Tuning a minibinder against a clostridial esterase

The target is a GDSL-type esterase/lipase family protein from Clostridia, or possibly one domain of it: MEMHNPIDLLIVMLGTNDCKTRYNASAGTIAKGLAQVIQKARKNVSQPFNLLVISPIHLDEGVGDPGFDPEFDEKSVEVSKKLAEEYHKVALLHHAAFLDASAFASPSTTDREHLDAAGHAALANAIYEKVIDMQKELEKAV

The starting design is a 91-residue minibinder: MSAALDALDEILDSQEPLRPNEASVSQFDADGELLLRRTVPLPPAAPDDREAHRESTRRIAFLIAQVALDAYDRHGPRADEFIAVVPIRRR

This is the structural model for those sequences.
Amino acid sequence: MEMHNPIDLLIVMLGTNDCKTRYNASAGTIAKGLAQVIQKARKNVSQPFNLLVISPIHLDEGVGDPGFDPEFDEKSVEVSKKLAEEYHKVALLHHAAFLDASAFASPSTTDREHLDAAGHAALANAIYEKVIDMQKELEKAV
Amino acid sequence: MSAALDALDEILDSQEPLRPNEASVSQFDADGELLLRRTVPLPPAAPDDREAHRESTRRIAFLIAQVALDAYDRHGPRADEFIAVVPIRRR
């Protein structure tokens, strides 16, 4: 059995952890991983559903500094800044809507890596508006 | 993305199926392990009931924020990665 629940919309925000230095992954490689997630979801859900892909925020330039997170370095930051372009290409190829979280929020100054409460609120509002726009576009489709 | 693929299998093949008109948000840690999952009921909606769909969208967006904040409060700073599943609504 491939599907147990009918789905209208799937929203995914993934990829920050793939920027860790130990993985040595390019933005293109990470985006291929996103494509695998999409392909798996499409195989497991036989009914058509809407998909929103959200590219993650950028890592702060100083995320790897002493006292912060040594799992990231300046190359990780560089990769994080390239994810949106690569994720957008994947979303287009797979007929998914796309939202770039980095346009609406930045990492907190506390850990230089994660959203704070204000960032989560800003992102949630951006997601609300995006989903509303997606619903309007579906109403226009013939 | 291996951890995200495993998490997606768990969400889609769960033995605890989503209830009708119920959305879920799953928040993941830096290793791709599930930290927190919450659900929210959505109003029953005909396909053309625009206000019901707007209310559903408000609830989903609010849940996304609340799950992330709950995870932060319980476990400290974590990756902001999540998957949200919105079911087909019925009257």

The site combines an exposed strand with the helices on either side. The binder's third strand, residues 82 to 88, pairs with the target from Pro6 to Met13. Its first helix lies against target Val37 and Lys40, and its second follows the target from Ala117 to Glu139. Binder Glu81 reaches into a turn at target Gly15, Thr16 and Asn17.

All structures and binding effects here are model predictions, so experiments might show something different. Each trial alters the working design, meaning the best design so far.

Trial 1 introduces E81D and A84I. In comparison to the working design, this binder shows a predicted loss of affinity. Glu81 hydrogen bonds to the backbone of target Gly15, Thr16 and Asn17 and to the Asn17 side chain, whereas the shorter aspartate no longer reaches Asn17. Ile84 keeps alanine's contacts with target Ile11. Lost reach is the likelier cause, though neither substitution is tested alone.

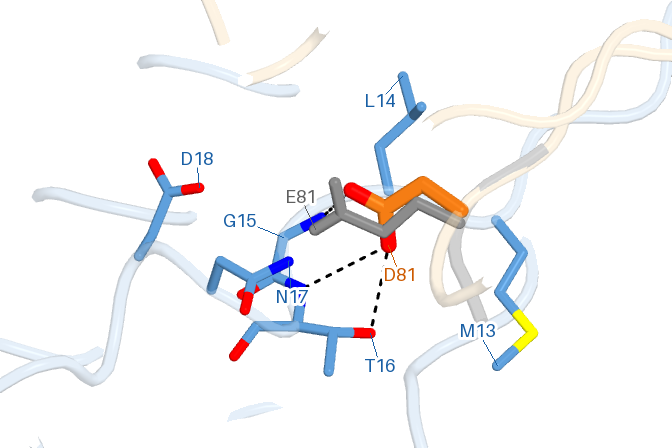
E81D beside target Met13 through Asp18, with the old side chain in gray, the new one in orange and target residues in blue. Dashes in these pictures mark polar contacts in a single prediction; the text follows the consensus of the predictions, so the two can differ.

Trial 2 assesses the A65Y and I88W variant, whose predicted binding is on par with the working design. Tyr65 rests against target His120 and Ala121, on a helix that alanine only grazes. Trp88 reaches target Met134, Gln135 and Leu138 but gives up backbone pairing with Pro6. The gains and losses may cancel.

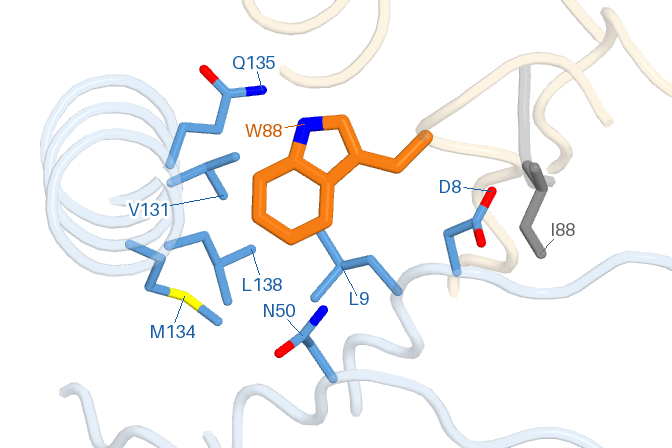
I88W, with the old binder overlaid on the new pose, near target Asp8, Leu9, Met134, Gln135 and Leu138.

Trial 3 makes two substitutions, D29N and A61V. The predicted outcome for binding is no change. Asn29 loses a backbone hydrogen bond to target Asn17. Val61 extends alanine's contact with target Tyr128 to Ala124 and Ile127, but binder Ile64 leaves Ile127, so the extra bulk seems mostly to redistribute the packing.

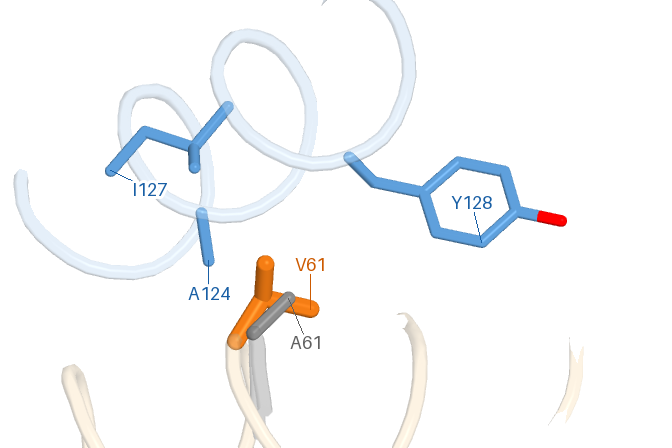
A61V with target Ala124, Ile127 and Tyr128.

In trial 4, swapping in A30S and I64S is expected to weaken binding. Ser30 keeps the backbone hydrogen bonds to target Asn17 and Lys20. Ile64 sits against target Ile127, while the small, polar serine makes no lasting contact. Losing that hydrophobic surface is the more plausible explanation, although the pair does not isolate it.

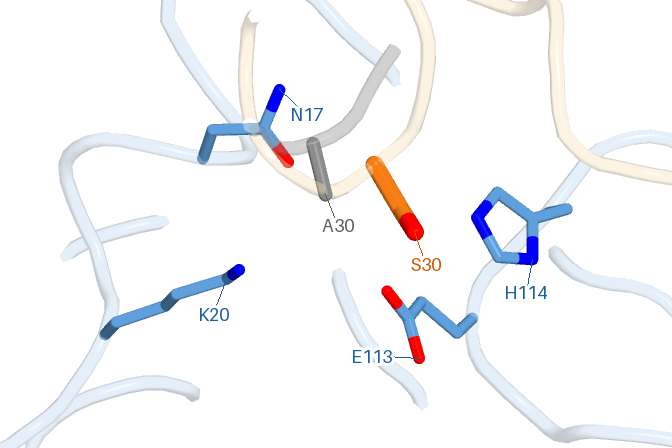
A30S near target Asn17, Lys20, Glu113 and His114.

For the R54M variant in trial 5, predicted affinity stays level. Methionine preserves arginine's contact with target Ile132 and removes a positive charge from beside target Lys136. That repulsion apparently costs little, as is common for flexible charged side chains.

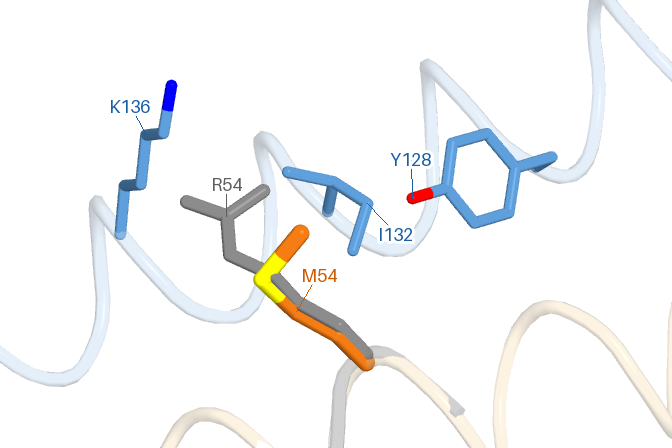
R54M beside target Tyr128, Ile132 and Lys136.

Compared with the working design, the trial 6 binder carrying A61S and L69M shows no change in computed affinity. Ser61 stays against target Tyr128 and adds Ala124, while Met69 covers target Ala117 and His120 as leucine does. Both substitutions roughly conserve size, which may be why they are tolerated.

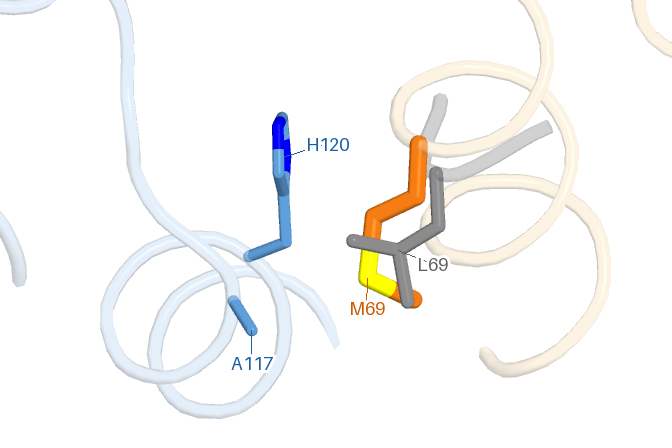
L69M with target Ala117 and His120.

Trial 7 assesses L12M, and its modelled binding matches that of the working design. Leu12, on the binder's first helix, touches target Asn44 and Val45. The longer methionine keeps both and also reaches target Ile7, yet either hydrophobic side chain seems to serve.

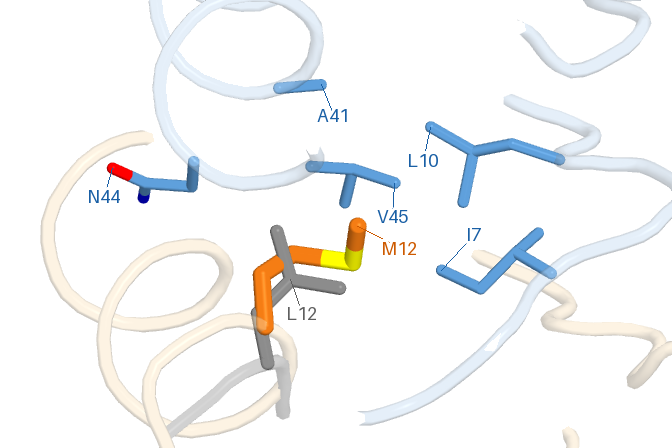
L12M among target Ile7, Leu10, Ala41, Asn44 and Val45.

Trial 8 makes one substitution, A30V. Predicted binding is unchanged. The binder backbone here keeps its hydrogen bond to target Lys20 and loses the one to Asn17. Valine finds no packing of its own, suggesting that its extra carbons have little to do in this loop.

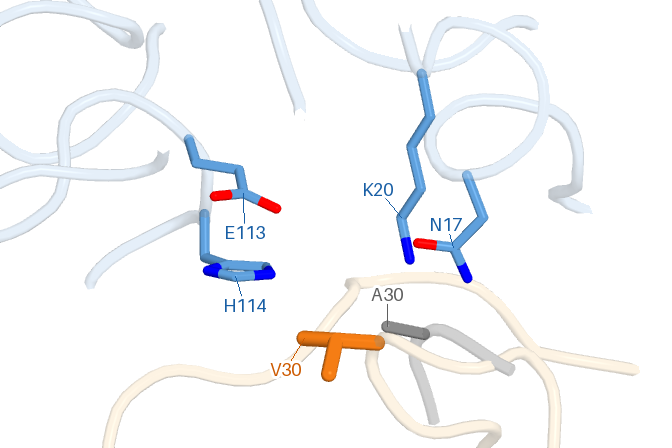
A30V near target Asn17, Lys20, Glu113 and His114.

Swapping in L8Q and V85P in trial 9 leaves a binder predicted to be weaker. Leu8 nestles against target Val37, Lys40 and Ala41. Glutamine keeps Val37 but turns toward target Leu14 and hydrogen bonds to Asp18, both of which binder Met1 releases. Pro85 trades target Ile7 for Leu10. A polar amide suits a hydrophobic patch poorly, and proline tends to distort strands, so either could be responsible.

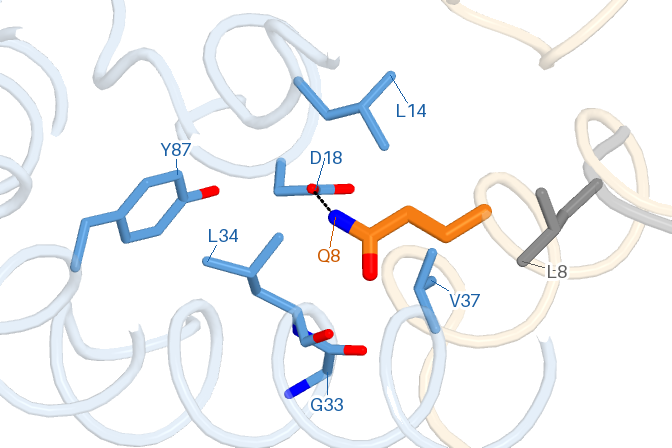
L8Q, with the old binder overlaid on the new pose, near target Leu14, Asp18 and Val37.

For the T57N and I88K variant in trial 10, computed affinity holds steady. Asn57 retains target Tyr128 and Val131 but loses threonine's contact with Ile132 and its hydrogen bond to Gln135. Lys88 lets go of target Ile7 while preserving backbone pairing with Pro6. Neither original side chain appears essential.

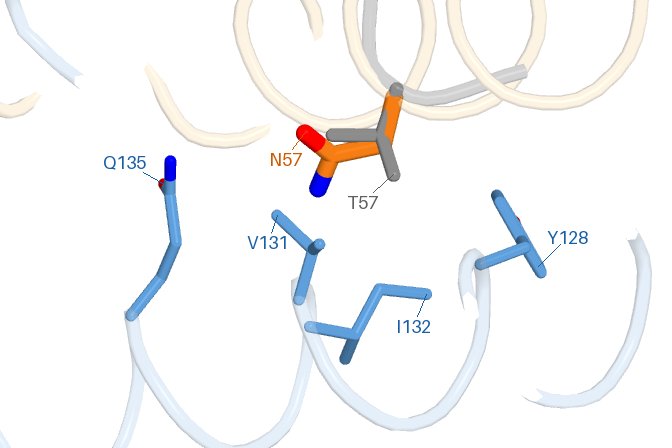
T57N with target Tyr128, Val131, Ile132 and Gln135.

Against the working design, the trial 11 binder carrying A30E and P77S shows no predicted change in affinity. Glu30 makes the same backbone hydrogen bonds as alanine, without forming a salt bridge to target Lys20. Ser77 loses proline's faint contact with target Asp111 and His114, while binder Arg78 gains a salt bridge to Asp111, to no evident net benefit.

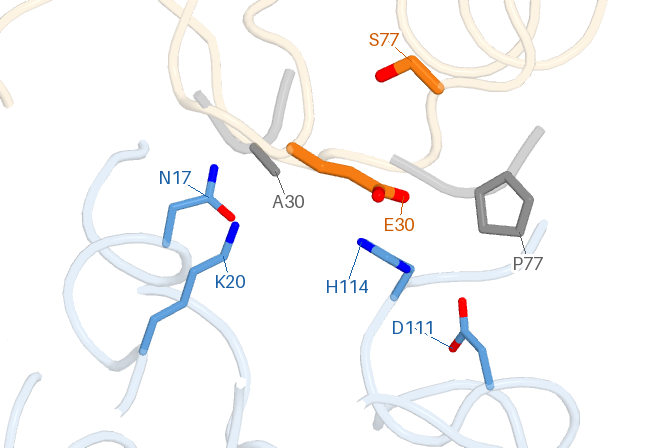
A30E and P77S near target Asn17, Lys20, Asp111 and His114.

Trial 12 examines A30V together with A79S, and predicted binding is on par with the working design. This time Val30 keeps the backbone hydrogen bonds to both target Asn17 and Lys20. Ser79 loses alanine's backbone hydrogen bond to target His114, which suggests that this bond bears little load.

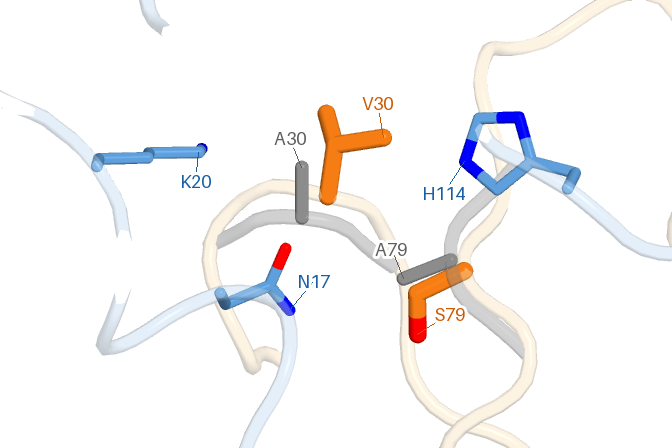
A30V and A79S with target Asn17, Lys20 and His114.

Trial 13 makes the substitution A46S. The predicted outcome is an improvement, and Ser46 joins the working design. Neither alanine nor serine at this loop position holds any contact with the target. Elsewhere, binder His53 settles against target Gln135 as binder Thr57 loses its hydrogen bond to that residue. The contacts do not explain the gain.

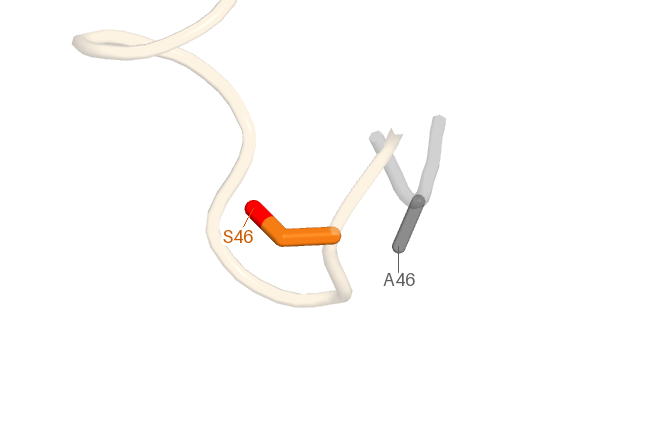
A46S, with no target residue near enough to draw.

In trial 14, swapping in A30L and R54M is predicted to weaken binding. Alanine at position 30 now only brushes the target, whereas leucine presses against target Thr16, Phe72, Glu113 and His114. Meanwhile binder Glu81 loses its hydrogen bond to the target's Asn17 side chain, and Met54 largely slips off target Ile132. Because R54M alone is neutral on the earlier design, leucine may be crowding the Glu81 site, though it is never tested separately.

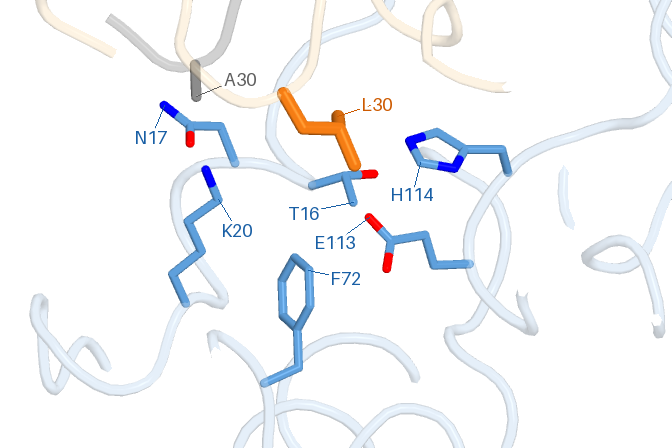
A30L among target Thr16, Asn17, Lys20, Phe72, Glu113 and His114.

For the L5D variant in trial 15, predicted affinity falls. Leu5 lies across target Gln36, Val37 and Lys40. Aspartate exchanges that packing for a salt bridge to Lys40, and binder Met1 loses target Leu14, Leu34 and Val37. A charge pair probably cannot repay the loss of hydrophobic cover here.

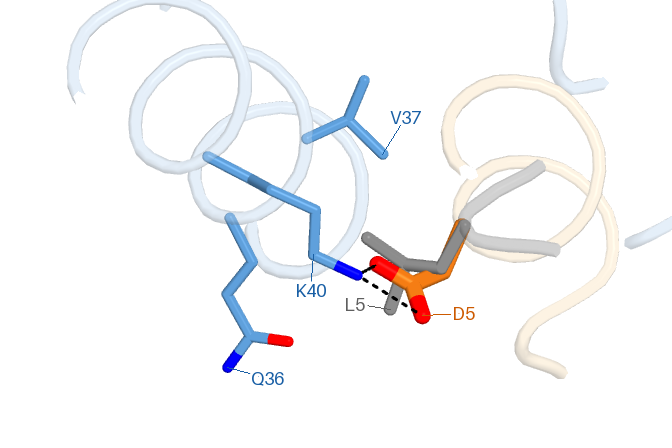
L5D beside target Gln36, Val37 and Lys40.

In comparison to the working design, the trial 16 binder carrying E10R and L34I shows a predicted gain in affinity, and both substitutions are kept. Neither position has a lasting target contact before or after. Along the binder's first helix, Ala3 and Ala4 gain backbone hydrogen bonds to target Asp18, Ile11 meets target Met3, and Met1 loses packing. An indirect effect on this helix is possible, but cannot be assigned to either substitution.

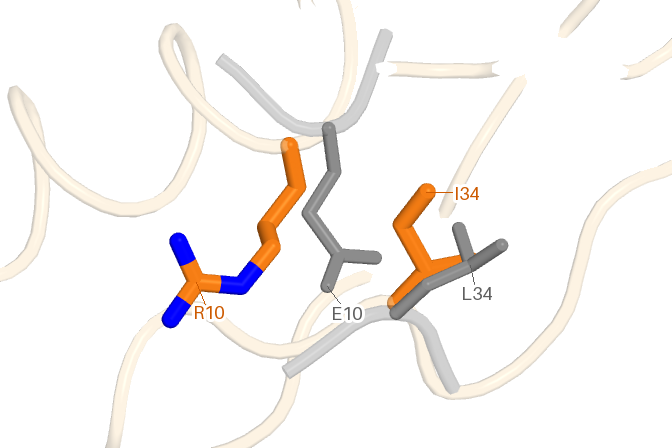
E10R and L34I, with no target residue close enough to show.

Trial 17 assesses R78K, whose computed binding is level with that of the working design. Lysine retains the positive charge, but the backbone hydrogen bond to target His114 fades to a glancing contact. As at neighboring position 79, that bond looks dispensable.

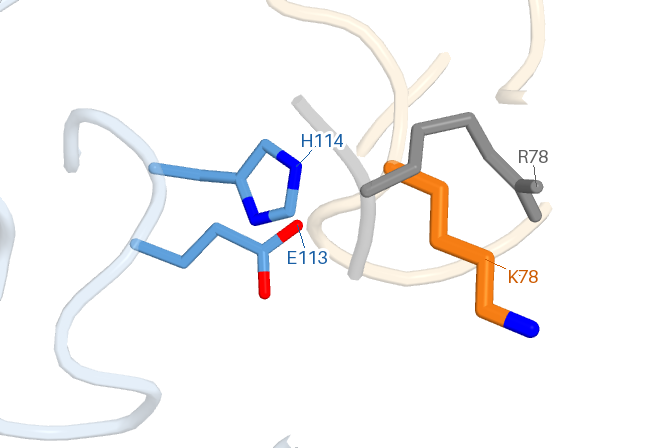
R78K beside target Glu113 and His114.

Trial 18 brings two substitutions, A71V and P87N. The predicted outcome is an improvement, and both are carried forward. Pro87 only skims the target, while Asn87 hydrogen bonds to the backbone of target Pro6. Position 71 stays out of steady contact. The pose also shifts, returning binder Met1 to target Leu14, Asp18 and Gly33 as binder Ala3 and Ala4 release Asp18. Replacing a strand proline with a hydrogen bond donor plausibly helps, but Val71 may contribute too.

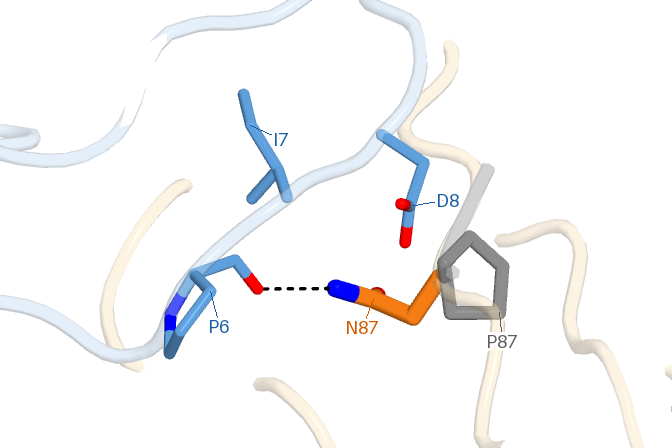
P87N with target Pro6, Ile7 and Asp8.

Swapping in D13S and F82I in trial 19 is expected to leave an equally good binder. Ser13 loses aspartate's hydrogen bond to target His4, and binder Asp9 loses its salt bridge to target Lys40. Ile82 gives up phenylalanine's contact with target Ile11 but keeps the packing and backbone pairing with Met13, which may be what matters most there.

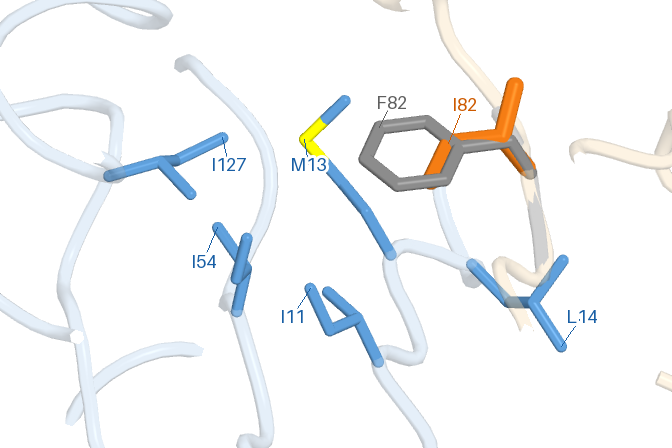
F82I among target Ile11, Met13, Leu14, Ile54 and Ile127.

The best design overall carries E10R, L34I, A46S, A71V and P87N, and is predicted to bind far better than the start: MSAALDALDRILDSQEPLRPNEASVSQFDADGEILLRRTVPLPPASPDDREAHRESTRRIAFLIAQVALDVYDRHGPRADEFIAVVNIRRR

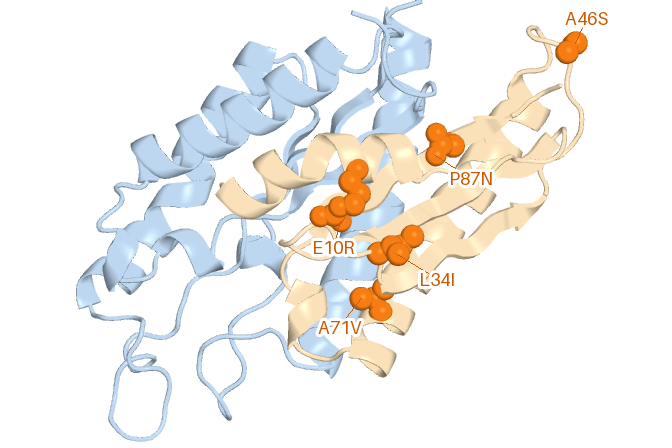
The final complex, with the target in pale blue, the binder in pale orange and side chains that differ from the start as orange spheres.

The predictions favor a binder that pairs with the target's strand and covers the helices on both sides. Binder positions 82, 84 and 86 supply the backbone pairing, with a hydrophobic side chain at 82 and considerable freedom at 88. Asparagine is favored over proline at 87, at least alongside Val71. Just before the strand, glutamate at 81 has the length to engage target Gly15 through Asn17.

On the binder's first helix, Met1, Leu5 and Leu8 provide hydrophobic cover around target Val37, and position 12 accepts leucine or methionine. On the second, Ile64 and Leu69 supply hydrophobic packing, Arg50 and Arg54 pair with target Glu139 in the final pose, and positions 54, 57 and 61 tolerate modest changes on the starting design. Arg10, Ile34 and Ser46 accompany predicted gains without steady target contact, so positions outside the interface deserve attention too.

The clearest thing to avoid is aspartate at binder position 5. Paired substitutions also caution against polar residues at 8 and 64, proline at 85, a shorter acid at 81 and leucine at 30. Extra contacts alone are a poor guide: the predictions favor keeping the hydrophobic cover, the regular strand and the reach of Glu81 intact.